# A helical minibinder at a phage antirepressor domain

The starting design is a 66-residue minibinder that lays its first helix across a largely hydrophobic surface, with its second helix adding contacts alongside. Its target is a phage antirepressor N-terminal domain-containing protein from Snodgrassella.

Target: MKVETYLDLSFIGPHTKIFKHNDQLYVPMRSIVENIGLSWPSQYKKLKKSFNNCIAEIVVPGNNGQSRRMLCLLLKKLLSWMMLINPNQVAADKKQSIINYQDECADFLFYYWTVPNFAHLVKSLN

Starting binder: SLEEVMNKIQDTIAIILYLMDLLFVIIPEKMTSKKAKEQRKHVRKELKKAKKRLKELIEEYERLSQ

A model of the two together, with the target as the first chain:
């Protein structure tokens, strides 16, 4: 199975990329977990247990040109993982950012899925 | 097909939510360095592209369902 870089945002950080693998989009999880101050070993176990059918070990080029195996999560499951974060368990300087993100994502989904464009689309399915 | 367009809609929403994570959590507005401002500018450009893509896909879904 071939792995491709779908969106490269490495100007933020070296593993800030979206990969296409088996026609699905994935995101590397370690830097996301560490950036918000969660334990990577702990979250690795949780991802293996709770998101087992949504993760993949993907071999990608590293910064020094050596291949690196990364645990990646299906991009469309990232919100599910983010909503399960207890803001009290993240780094203190990230707590409000996580709360704001959770609120803004809920607002975004409500706006784009329930406002006239989506409501019109649902009516056309009936 | 309607299923293919709906899958693309779901992927585009996921991309938007990822870009929002970058803007709200990774490089939030309280980071005032020149680097952070340039990073947010680039992410906002990608976000604008993704929102335009989403609108186009929703319009295509509506057209195919008529």
């Amino acid at each position: 199975m071939k792995v491709e870089t779908y969106l490269d945002l490495s100007f933020i950080g070296p593993h800030t990329k979206i990969f296409k693998h088996n026609d699905q989009l994935y995101v590397p999880m370690r830097s996301i977990v560490e950036n918000i101050g969660l334990s990577w070993p702990s979250q690795y176990k949780k991802l293996k247990k709770s998101f087992n059918n949504c993760i993949a070990e993907i071999v990608v080029p590293g910064n020094n040109g050596q291949s690196r195996r990364m645990l990646c999560l299906l991009l469309k499951k990232l919100l599910s993982w983010m909503m399960l974060i207890n803001p009290n368990q993240v780094a203190a300087d990230k707590k409000q950012s996580i709360i704001n993100y959770q609120d803004e994502c809920a607002d975004f989904l409500f706006y784009y899925w329930t406002v006239p464009n989506f409501a019109h689309l649902v009516k056309s399915l009936n | 097909s309607l299923e293919e367009v709906m899958n693309k809609i779901q992927d585009t929403i996921a991309i938007i939510l990822y870009l929002m994570d970058l803007l709200f959590v990774i490089i939030p507005e309280k980071m005032t360095s020149k680097k952070a401002k340039e990073q947010r500018k680039h992410v906002r450009k990608e976000l604008k592209k993704a929102k335009k893509r989403l609108k186009e896909l929703i319009e295509e879904y509506e057209r195919l369902s008529q």

All structures here are computed, and every verdict on binding is predicted from them, not measured. Each mutant makes one swap in the best design so far.

## The first helix near target Lys76

Problem: Binder Ala14 nestles against target Leu75 and Lys76. What does lysine in its place do?

Solution: The modelled interaction gets far weaker, with no reliable placement for the binder. A long, positive side chain probably crowds this spot and repels Lys76.

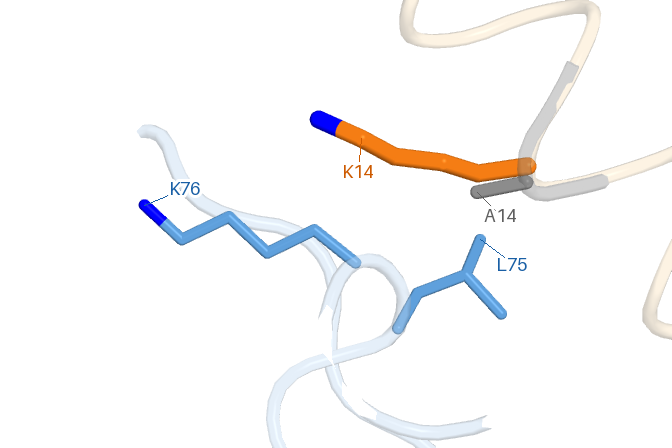
Lysine (orange) in place of Ala14 (gray), with target Leu75 and Lys76 (blue). These views use one predicted model apiece and draw its polar contacts as dashes; the discussion ignores those that don't recur across predictions.

Problem: What about glutamate in place of binder Gln10, which has no consistent target contact?

Solution: The modelled interaction gets stronger, and the swap stays. Glu10 rests against target Lys76 and forms a salt bridge with it, the likely source of the gain.

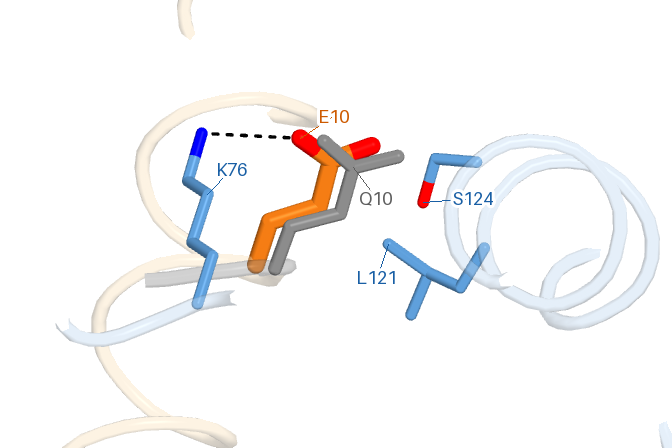
Glutamate in place of Gln10, with target Lys76, Leu121 and Ser124.

## The second helix and target Phe11

Problem: Binder His42 leans on target Phe11. How does arginine fare in its place?

Solution: Arginine strengthens the modelled interaction and is kept. Its partner is still Phe11, so the contacts alone do not explain why.

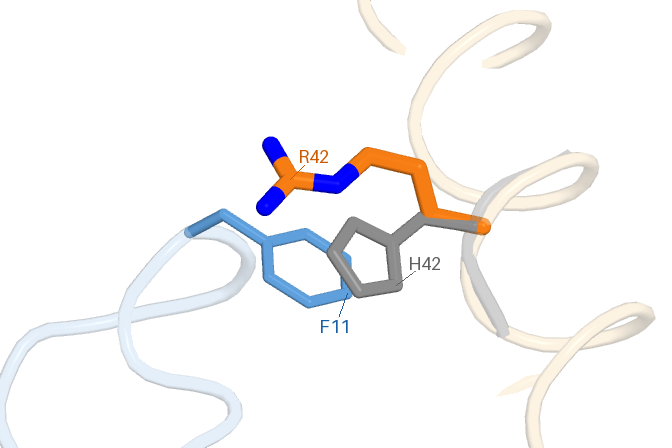
Arginine in place of His42, with target Phe11.

Problem: Binder Gln39 touches target Phe11 and Ile12 and hydrogen-bonds to Phe11's backbone. What if phenylalanine takes its place?

Solution: The modelled interaction is much weaker, and the binder's position becomes uncertain. The ring cannot make that hydrogen bond and may be too bulky.

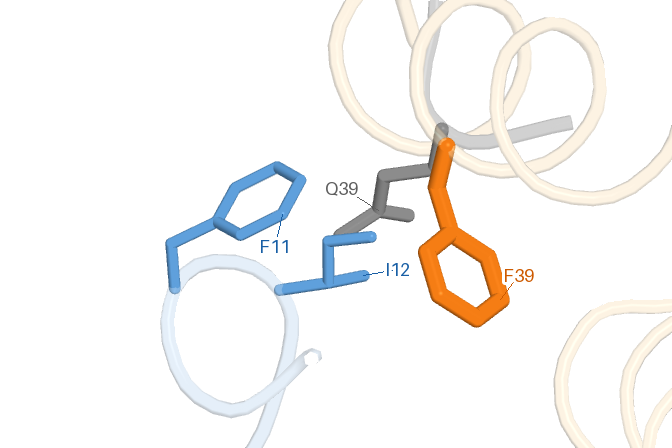
Phenylalanine in place of Gln39, with target Phe11 and Ile12.

## The first helix's C-terminal turns

Problem: Binder Phe24 lies against target Tyr101 and Glu104, with a backbone hydrogen bond to Ser97. What does methionine in its place change?

Solution: This mutant has a stronger modelled interaction and becomes the best design so far. Met24 keeps those contacts and adds target Asn100, perhaps because a flexible chain follows the surface better than a ring.

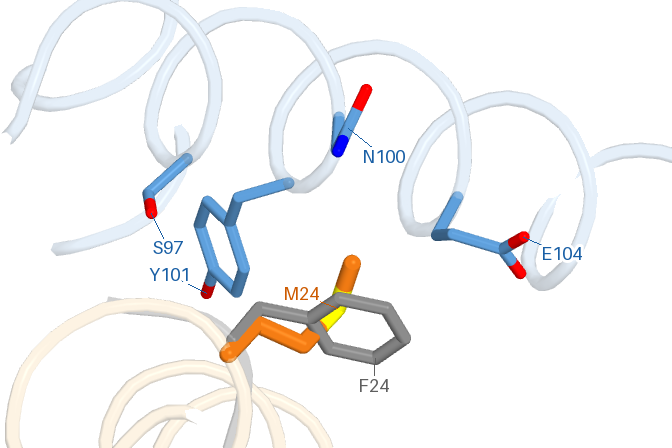
Methionine in place of Phe24, with target Ser97, Asn100, Tyr101 and Glu104.

Problem: Binder Ile26 touches target Asn35. What comes of threonine in its place?

Solution: The modelled interaction holds about level, so isoleucine stays. Threonine hydrogen-bonds to Asn35, but packing lost elsewhere, on target Ile12 and Cys105, may cancel the benefit.

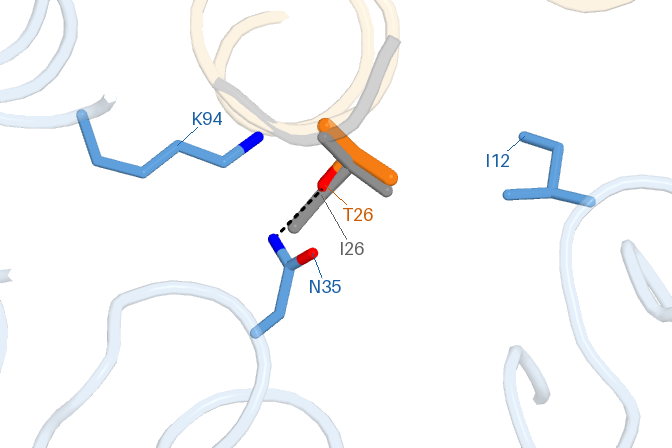
Threonine in place of Ile26, with target Ile12, Asn35 and Lys94.

Problem: Binder Met24 spans target Asn100, Tyr101 and Glu104. What happens with arginine in its place?

Solution: The modelled interaction weakens sharply. Arginine gains a salt bridge to Glu104 but leaves Asn100 and Tyr101, and binder Glu10 loses its packing against target Lys76. Nonpolar contact seems worth more here than a charge pair.

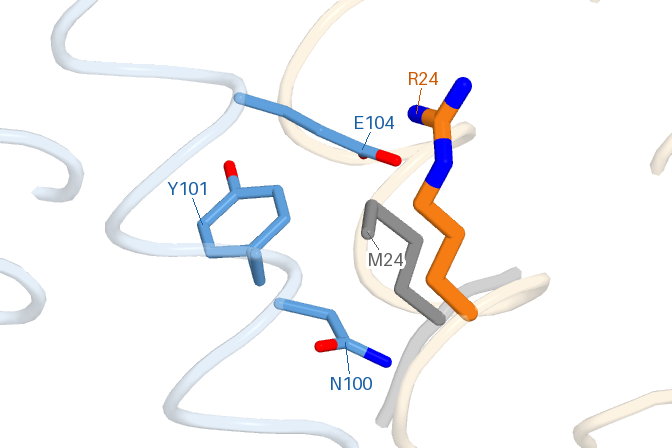
Arginine in place of Met24, with target Asn100, Tyr101 and Glu104.

## Around the target's Phe11 and Tyr101 rings

Problem: Binder Arg42 rests on target Phe11. How does isoleucine do in its place?

Solution: The modelled interaction gets weaker. Isoleucine still meets Phe11, but binder Val43 loses target Phe11 and Ile12, and binder Tyr18 loses target Leu9. The short, branched side chain may shift how the helices sit.

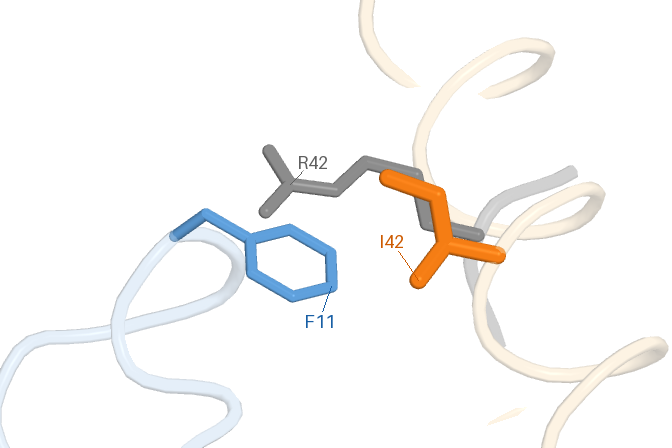
Isoleucine in place of Arg42, with target Phe11.

Problem: Binder Asp21 touches only target Tyr101. What follows from tyrosine in its place?

Solution: A stronger modelled interaction carries this swap forward. Tyr21 keeps Tyr101 and reaches target Ile32 and Met82, hydrophobic neighbours that probably suit a ring better than a carboxylate. That apparently outweighs contacts lost elsewhere with target Cys105 and Asp93.

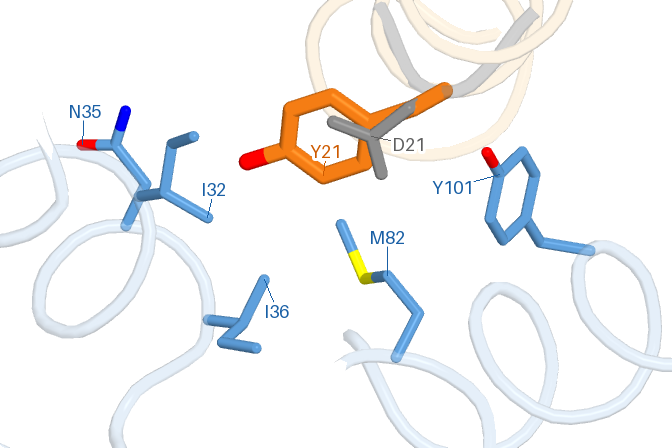
Tyrosine in place of Asp21, with target Ile32, Met82 and Tyr101.

## Along the first helix's flanks

Problem: Binder Asp11 touches target Leu25 and forms a salt bridge with target Lys76. What does asparagine in its place do?

Solution: Little changes in the modelled interaction, and aspartate remains. Asparagine keeps Leu25 and drops the bridge, which may be dispensable with binder Glu10 already paired to Lys76.

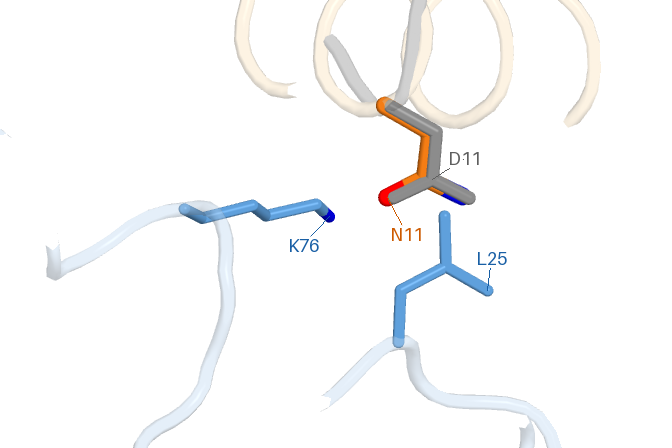
Asparagine in place of Asp11, with target Leu25 and Lys76.

Problem: Binder Met20 now contacts only target Glu104. What about glutamine in its place?

Solution: The modelled interaction is about as strong, so methionine stays. Glutamine trades Glu104 for target Tyr101, while binder Ala14 and Tyr21 lose target Lys76 and Ile32, respectively. These shifts seem to balance.

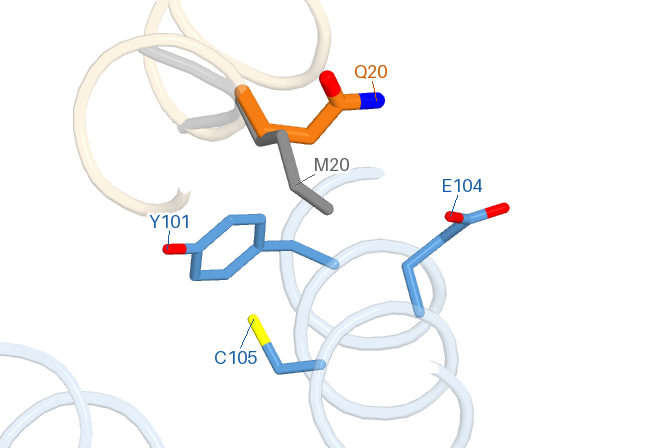
Glutamine in place of Met20, with target Tyr101, Glu104 and Cys105.

Problem: Binder Glu10 pairs with target Lys76. What happens with threonine in its place?

Solution: The modelled interaction hardly moves, and glutamate is retained. Threonine makes no lasting target contact. That is surprising after glutamate's earlier gain, but binder Asp11 now also bridges to Lys76 and may compensate.

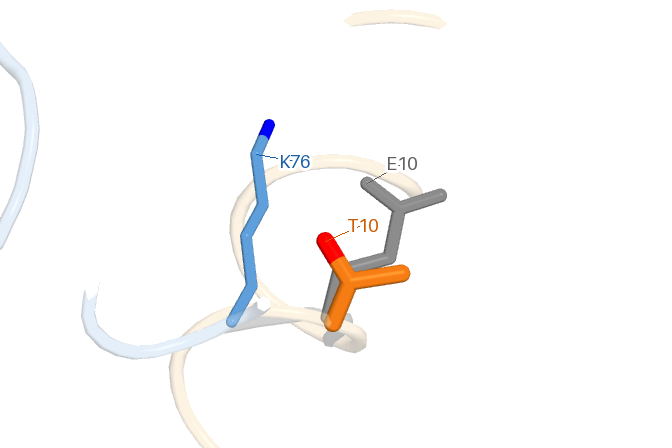
Threonine in place of Glu10, with target Lys76.

Problem: How does glutamine fare in place of binder Ile26, still beside target Asn35?

Solution: Predicted strength is similar, so isoleucine remains. Glutamine touches target Ile12 as well as Asn35, and hydrogen bonds appear from binder Tyr21 to Asn35 and binder Lys30 to target Asp93's backbone. They may only repay the cost of shedding water.

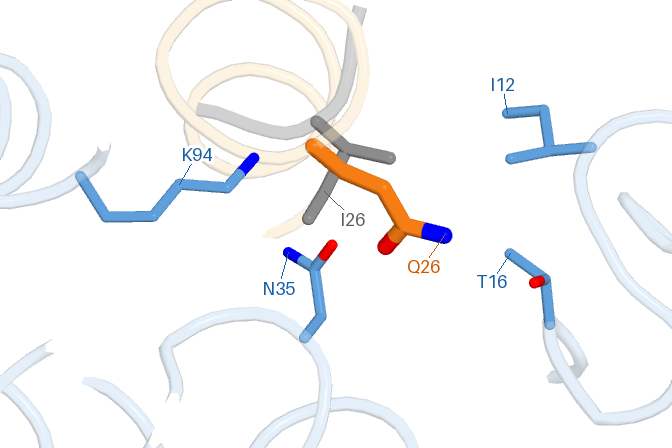
Glutamine in place of Ile26, with target Ile12, Thr16, Asn35 and Lys94.

## The hydrophobic centre and its rim

Problem: Binder Tyr18 sits among target Leu9, Ile18, Val27, Leu75 and Leu78. What does lysine in its place do?

Solution: The modelled interaction becomes far weaker, and no dependable binding arrangement emerges. Trading a ring for a charge in this greasy pocket is probably costly.

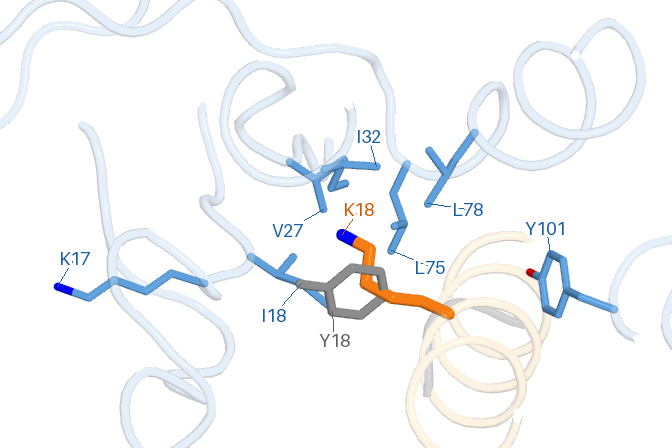
Lysine in place of Tyr18, overlaid on the earlier design's pose, with target Ile18, Val27, Leu75 and Leu78.

Problem: Binder Gln39 still touches target Phe11 and Ile12 and bonds to Phe11's backbone. What if histidine takes its place?

Solution: The modelled interaction is essentially unchanged, and glutamine stays. Histidine keeps both neighbours without the hydrogen bond, while other binder residues lose contact with target Leu9 and Ile12. Phenylalanine's earlier penalty therefore probably reflects size or lack of polarity more than the missing bond.

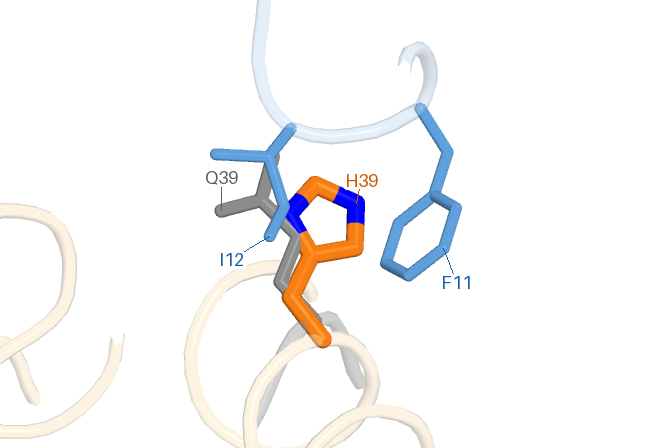
Histidine in place of Gln39, with target Phe11 and Ile12.

Problem: Binder Leu17 meets target Leu79, Cys105 and Phe108, with a backbone hydrogen bond to Tyr101. What does isoleucine in its place change?

Solution: The modelled interaction stays roughly even, so leucine is kept. Isoleucine retains only Leu79 and the hydrogen bond, but binder Met20 gains contact with target Tyr101, possibly making up the difference.

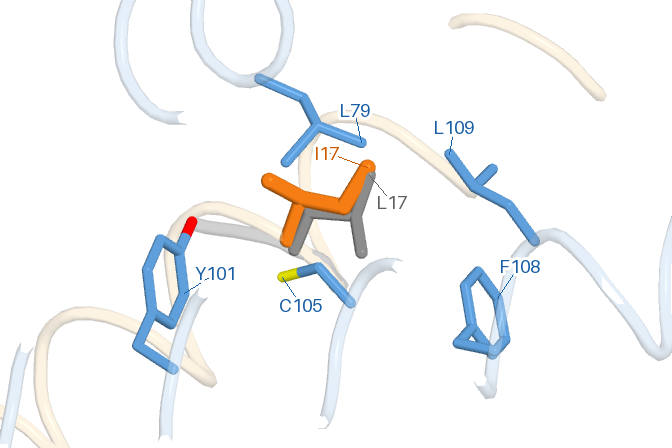
Isoleucine in place of Leu17, with target Leu79, Tyr101, Cys105 and Phe108.

## The whole interface

The best design overall has glutamate in place of Gln10, tyrosine in place of Asp21, methionine in place of Phe24 and arginine in place of His42. Its modelled interaction is far stronger than the starting design's, and its interface is confidently predicted.

Final binder: SLEEVMNKIEDTIAIILYLMYLLMVIIPEKMTSKKAKEQRKRVRKELKKAKKRLKELIEEYERLSQ

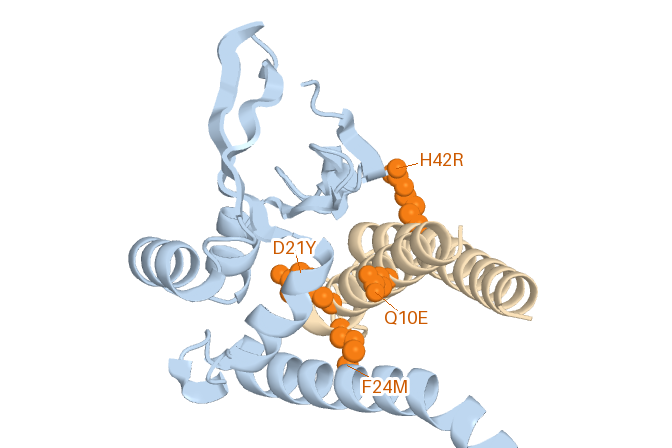
The final complex, with the target pale blue, the binder pale orange and the changed side chains as orange spheres.

The predictions favor a largely hydrophobic face on the binder's first helix: small alanine at 14, leucine or isoleucine at 17, tyrosines at 18 and 21, and flexible methionine at 24. They also favor an acidic side chain near target Lys76, where one at binder position 10 or 11 may suffice once the other swaps are present. On the second helix, they prefer arginine at 42 and glutamine or histidine at 39, both against target Phe11.

Binder positions 20 and 26 accept the neutral polar swaps tried, without predicted gain. The choices to avoid, according to the models, are positive charges at 14, 18 and 24, phenylalanine at 39 and isoleucine at 42.